The target is the tRNA(Glu)-specific nuclease WapA from Pseudomonadota, possibly just one domain of it: MAAGRSATYDLNGNLTGDGVWTYAYDLDNRLKTASRAGTTATLAYDPEGRLVKTTVNGTDTSLLYDGQNLAAEYGSAGTLTRRYVFGPGVDAPLVQYEGAGTTSKSWLYANQQGSVVAVANSTGATTGGVGYGPFGETDGTLPTRFGYTGQQYLAALGLYYYKARMYSPGLGRFL

The starting design is a 66-residue minibinder: DEELREEIERGLAQIFKYLIKKGLYKEIRRAAQQYQKAFSEVFGISPEEMREIFRRAFEKALEASQ

Predicted starting complex, target first:
């Protein structure tokens, strides 16, 4: 029996519960809802299967892609909250703009594995490094959506978006 | 735009400072190559100007590492 206490699964073998979170999936077996005490989230995908929207406790985040790269994030009412500049042919973000203007910037460095490990903001404040545990765990708020191996981190859910599947660093497994 | 170039220099200096502090010298070279290409395309800064920005940023980072 591979599951410890309280693991539950649907008929397609997707993890539906781990004792803390309850998960549900769409007809294509992609994570559609996640809930726990104090947090309810829904996820929406485009026809190519890319994550384009999350709603967490009624707060929307919409994601706009340019080819393979996440180009922008929008909040409620379509407000532009972040934009990204990527290097040519690489999924590593180099610059992050906050809001609609160009005055609030963060400079990002991803290592050879694609993990964002250094950040500097445009105010000239001393930057910090970004550290990860062996399974991609983080002890705090990431300064960018891109974290371990360059994947989008859904902080409210504690999950990384690995395109085909969600990955839980807390469980050390894909969902 | 001289303000943009100075802002880039300051941001890169902070990145280089962190990498020097961690002994990640190969990462500095990698970062410079990636940023030069992307920033030339995005900001329209000539490759020669980008090299000067990197040189000044690296010098600042070395000084701050003393």
């Amino acid at each position: 029996m591979a599951a410890g206490r309280s693991a539950t699964y649907d008929l397609n073998g997707n993890l539906t519960g781990d004792g803390v979170w309850t998960y549900a999936y769409d007809l294509d077996n992609r994570l559609k809802t996640a809930s726990r005490a104090g947090t309810t989230a829904t996820l929406a995908y485009d026809p190519e299967g890319r994550l384009v929207k999350t709603t967490v406790n009624g707060t929307d985040t919409s994601l706009l892609y340019d080819g393979q790269n996440l180009a922008a994030e929008y909040g409620s009412a379509g407000t532009l909250t972040r934009r990204y500049v990527f290097g040519p042919g690489v999924d590593a973000p180099l610059v992050q703009y906050e809001g609609a203007g160009t005055t609030s910037k963060s400079w990002l460095y991803a290592n050879q594995q694609g993990s964002v490990v250094a950040v500097a903001n445009s105010t000239g404040a001393t930057t910090g490094g970004v550290g990860y545990g062996p399974f991609g765990e983080t002890d705090g708020t990431l300064p960018t959506r891109f974290g371990y191996t360059g994947q989008q981190y859904l902080a409210a859910l504690g999950l990384y978006y690995y395109k085909a599947r969600m990955y839980s660093p807390g469980l050390g497994r894909f969902l | 735009d001289e303000e943009l170039r100075e802002e880039i220099e300051r941001g890169l200096a902070q990145i280089f400072k962190y990498l020097i502090k961690k002994g990640l010298y190969k990462e500095i070279r990698r970062a410079a190559q990636q940023y030069q290409k992307a920033f030339s395309e995005v900001f329209g800064i000539s490759p020669e100007e980008m090299r000067e920005i990197f040189r000044r940023a690296f010098e600042k980072a070395l000084e701050a590492s003393q």

The site is a stretch of β-strands and adjoining loops. Binder helix 1 lies across the target's Trp107, Tyr109 and Ala118 to Ala120, while helix 2 runs from Tyr109 toward Leu94 and Pro88. None of these binders has been made or assayed, so all structures and binding effects are predictions.

The first variant, Q14E in helix 1, performs about like the starting design in silico. Glutamate keeps the glutamine's contact with the target's Ala120 and adds a hydrogen bond to Thr126, but binder Lys37 loses Pro88. The substitution is not kept.

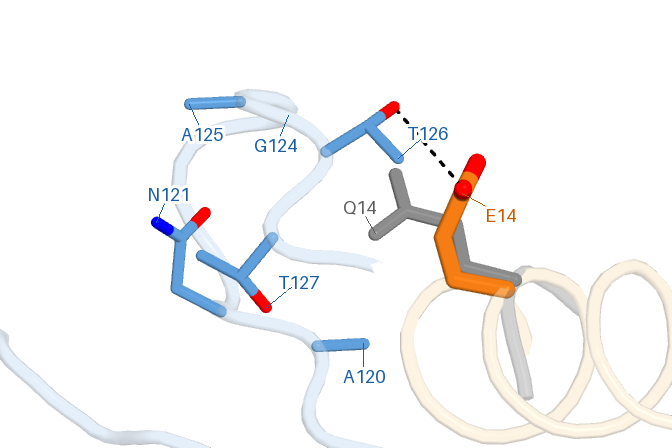
Q14E beside the target's Ala120 and Thr126, with the old side chain in gray, the new one in orange and target residues in blue. Each close-up shows one of several predicted models, with close polar atoms joined by dashes; the text follows the consensus of the predictions, so the two can differ.

E27D, in helix 2, is predicted to stabilize the complex and becomes the working design. Aspartate, shorter by a methylene, touches and hydrogen-bonds to the target's Tyr109 just as glutamate does, while binder Arg30 loses its hydrogen bond to that tyrosine. These contacts don't explain the gain.

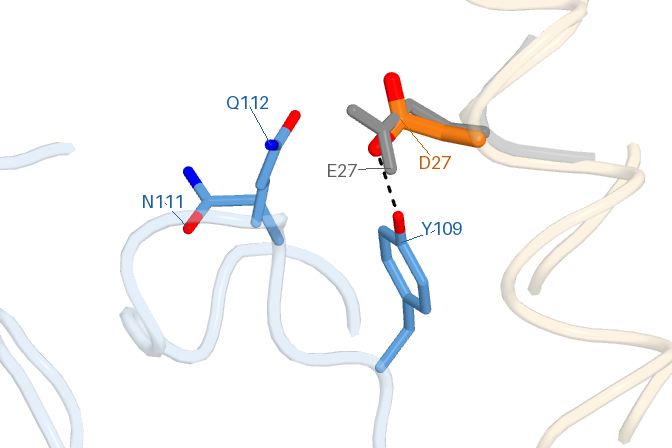
E27D with the target's Tyr109, Asn111 and Gln112.

With R30Y, the design underperforms badly in silico. Binder Arg30 rests against the target's Tyr109 and hydrogen-bonds to the backbone of Ala110 and Asn111. The tyrosine variant cannot be placed reliably, perhaps because this design depends on those bonds, which suit arginine's long, flexible side chain.

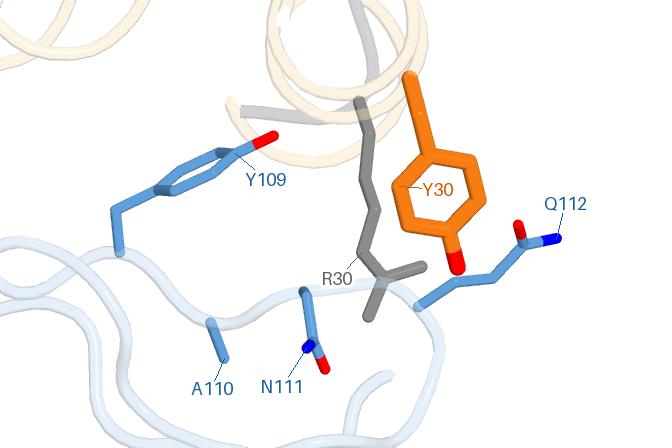
R30Y near target residues Tyr109 to Gln112.

L19G is predicted to destabilize the complex severely. Leu19, in helix 1, covers part of the target's Tyr109, and with glycine there the binder finds no dependable position. Lost hydrophobic packing and a floppier helix could both contribute.

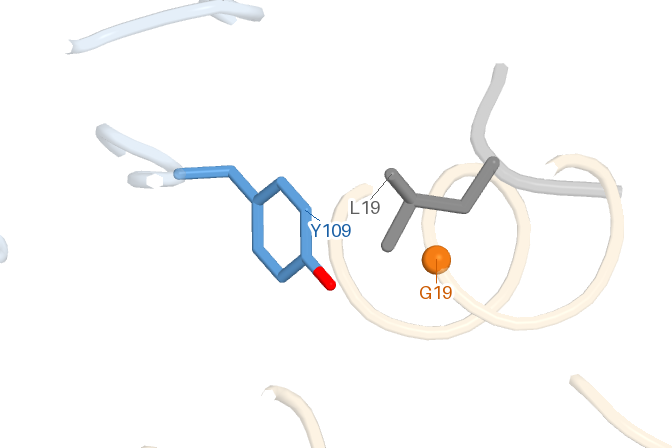
L19G next to the target's Tyr109.

A13S makes no appreciable difference in silico and is left behind. Neither alanine nor serine at this helix 1 position maintains contact with the target, so the hydroxyl has no evident partner there.

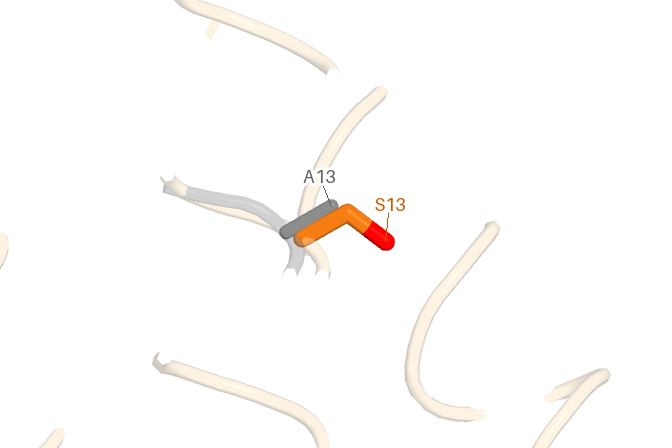
A13S, with no target residue near enough to be drawn.

Q14G outperforms the working design by a wide margin in silico and joins E27D. Where glutamine leans on the target's Ala120, glycine hydrogen-bonds to Thr126 through its backbone. Binder Glu7 and Arg10 now reach Ser122 and Thr123, and Ile15 trades Ala118 to Ala120 for Leu108. Removing the side chain probably lets helix 1 settle against the target's loop, which the similarly sized glutamate would not allow.

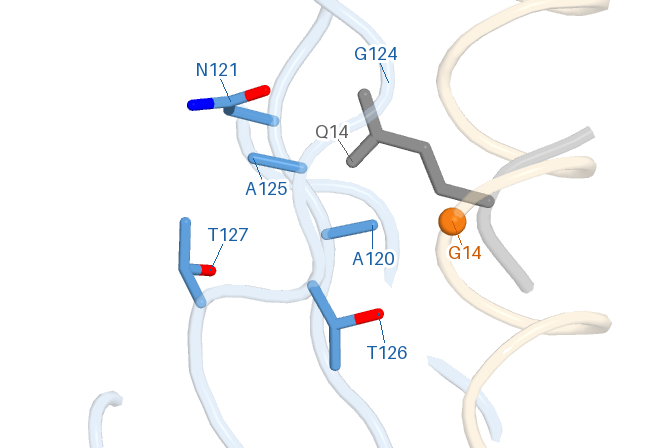
Q14G beside the target's Ala120 and Thr126.

A large destabilization is predicted for G11L. Gly11, a turn earlier in helix 1, only grazes the target's Trp107, Ala120 and Asn121, and the leucine variant yields no trustworthy arrangement. The helix likely passes too close to the target here to admit a bulky side chain.

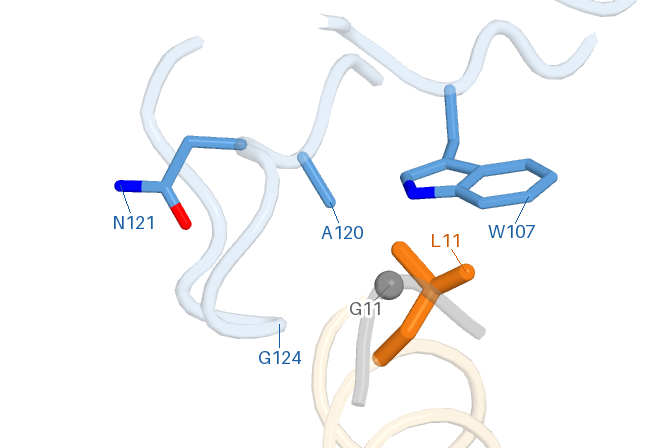
G11L among the target's Trp107, Ala120 and Asn121.

E7Y also underperforms heavily in silico. Binder Glu7 forms a salt bridge with the target's Lys105 and touches Ser122, whereas tyrosine merely lies against the lysine. Losing the charge pair is the likeliest cause, though binder Lys17 also gives up its hydrogen bond to the backbone of Gly124.

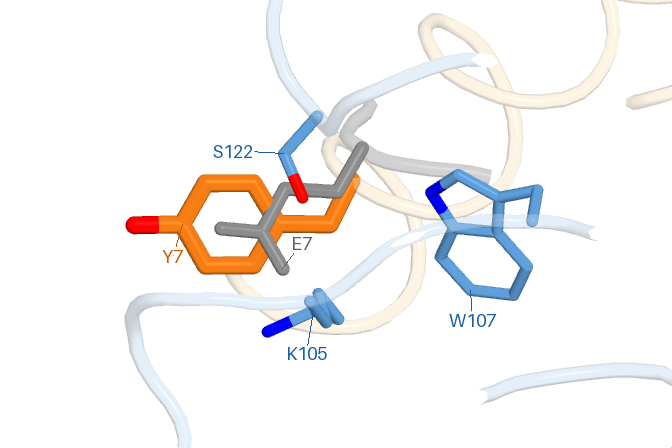
E7Y with the target's Lys105, Trp107 and Ser122.

Further along helix 1, Y18K is predicted to destabilize the complex. Tyr18 spreads over the target's Ala118, Thr126 and Gly129. Lysine misses Gly129, and the hydrogen bonds from binder Gly14 and Lys17 to the loop disappear. A broad ring seems to cover these small residues better than a narrow, charged chain.

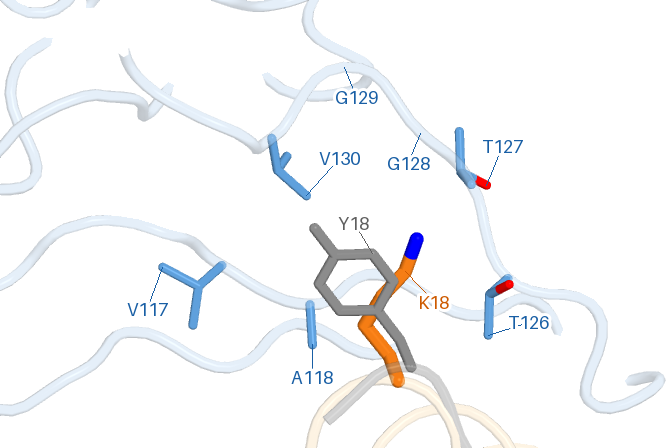
Y18K over the target's Ala118, Thr126 and Gly129.

The A38G variant substantially underperforms in silico. Ala38, in helix 2, fits against the target's Gly87 and Leu94, which glycine only brushes, and binder Tyr35 loses Val90. The methyl group probably fills a small gap, and alanine also supports a helix better than glycine.

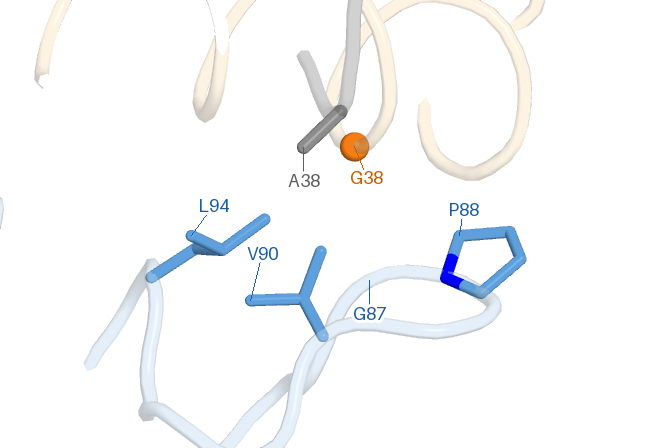
A38G near the target's Gly87, Pro88 and Leu94.

I15R is predicted to be strongly destabilizing. Binder Ile15 nestles against the target's Trp107, Leu108 and Tyr109, and no reliable binding mode emerges with arginine. Burying a long, charged side chain on this hydrophobic patch is presumably too costly.

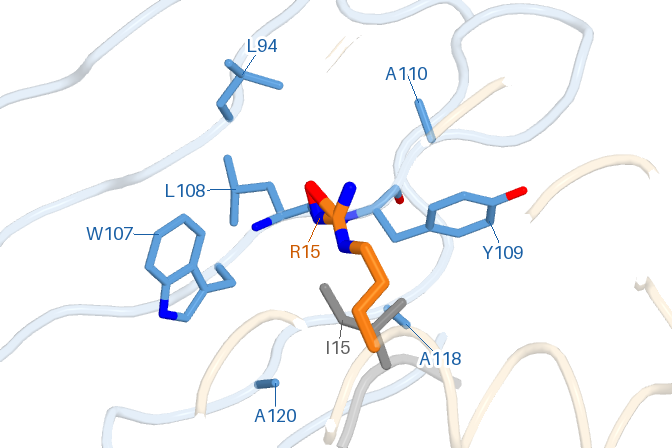
I15R facing the target's Trp107, Leu108 and Tyr109.

Q34V, in helix 2, outperforms the working design in silico and is carried forward with E27D and Q14G. Glutamine skims the target's Val90, and valine skims both Gly89 and Val90. Binder Ile15 loses Trp107 and regains Ala118 to Ala120, but it regains those in several poorer variants too. A compact nonpolar residue may suit this loop, although such light contact leaves the reason uncertain.

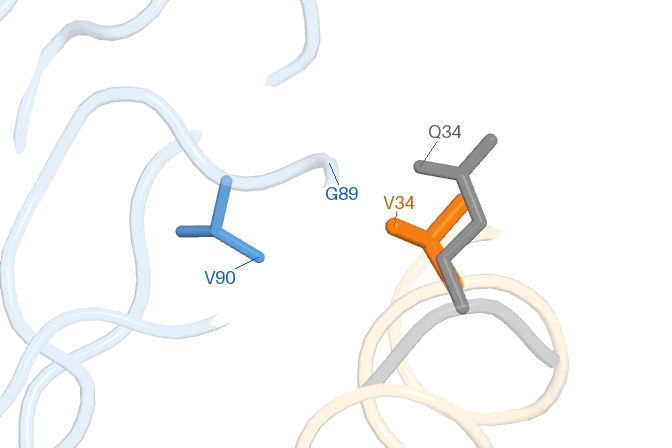
Q34V beside the target's Gly89 and Val90.

For Y35E, the prediction is a much less stable complex. Binder Tyr35 spans the target's Val90, Leu94 and Tyr109 and hydrogen-bonds to the backbone of Ala110. Glutamate retains only Tyr109, and binder Gly14 loses its bond to Thr126. A carboxylate appears a poor replacement for a ring among these nonpolar neighbors.

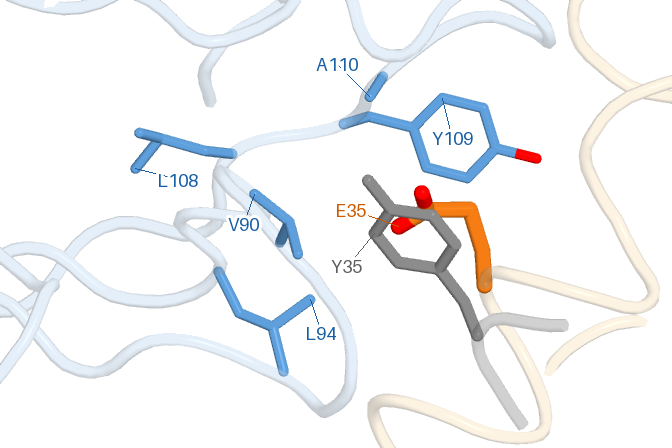
Y35E among the target's Val90, Leu94, Tyr109 and Ala110.

R30Y, now on a design carrying Q14G and Q34V as well, leaves predicted stability essentially unchanged and is not adopted. Like arginine, tyrosine lies against the target's Tyr109, Asn111 and Gln112, but it lacks the hydrogen bonds to Tyr109 and Ala110. Those bonds therefore look dispensable here. Improvements elsewhere may be holding the binder in place, though neither Q14G nor Q34V can be credited alone.

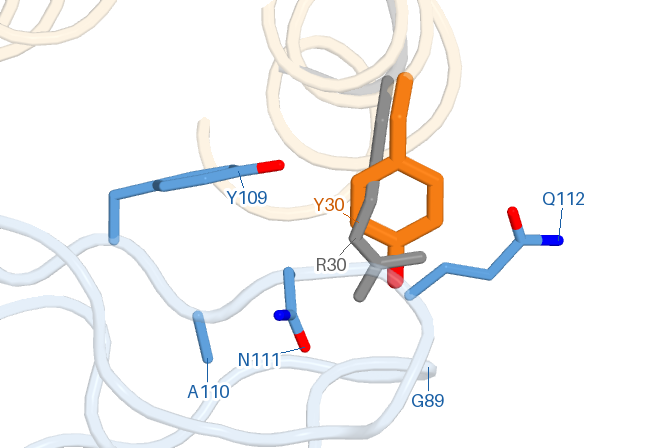
R30Y against the target's Tyr109, Asn111 and Gln112.

The reversion G14Q underperforms in silico, so glycine stays. Glutamine contacts the target's Ala120 and Thr127, but the backbone bond to Thr126 is gone, and binder Glu7 and Arg10 let go of Ser122. This supports the idea that a sizable side chain here holds helix 1 away from the loop.

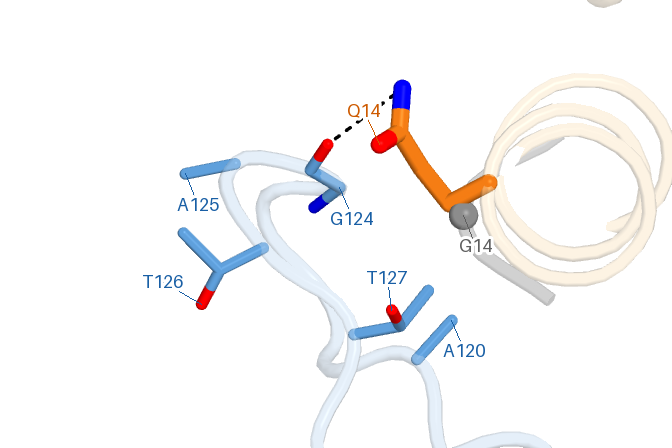
G14Q with the target's Ala120, Thr126 and Thr127.

The best design combines Q14G, E27D and Q34V, far outperforms the start in silico, and has a confidently modelled interface: DEELREEIERGLAGIFKYLIKKGLYKDIRRAAQVYQKAFSEVFGISPEEMREIFRRAFEKALEASQ

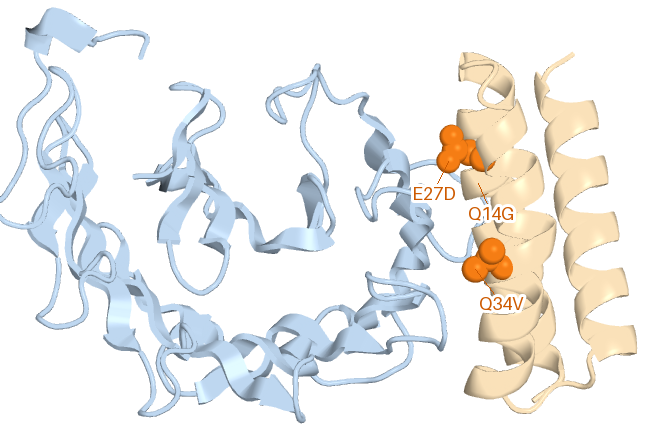
The final complex, with the target in pale blue, the binder in pale orange and side chains that differ from the start as orange spheres.

For this target, the predictions favor a hydrophobic center around its Leu94, Trp107 and Tyr109, covered by the binder's Ile15, Leu19, Tyr35 and Ala38. Charge at binder positions 15 or 35 and glycine at 19 or 38 are best avoided. Helix 1 does best with glycine at 11 and 14, apparently for close approach, flanked by an acidic residue at 7 for the target's Lys105 and an aromatic ring at 18 over Ala118 and Gly129.

On helix 2, the predictions prefer aspartate to glutamate at 27 and valine to glutamine at 34, for less clear reasons. Arginine is the safer choice at 30, since tyrosine is tolerated there only in the more developed design.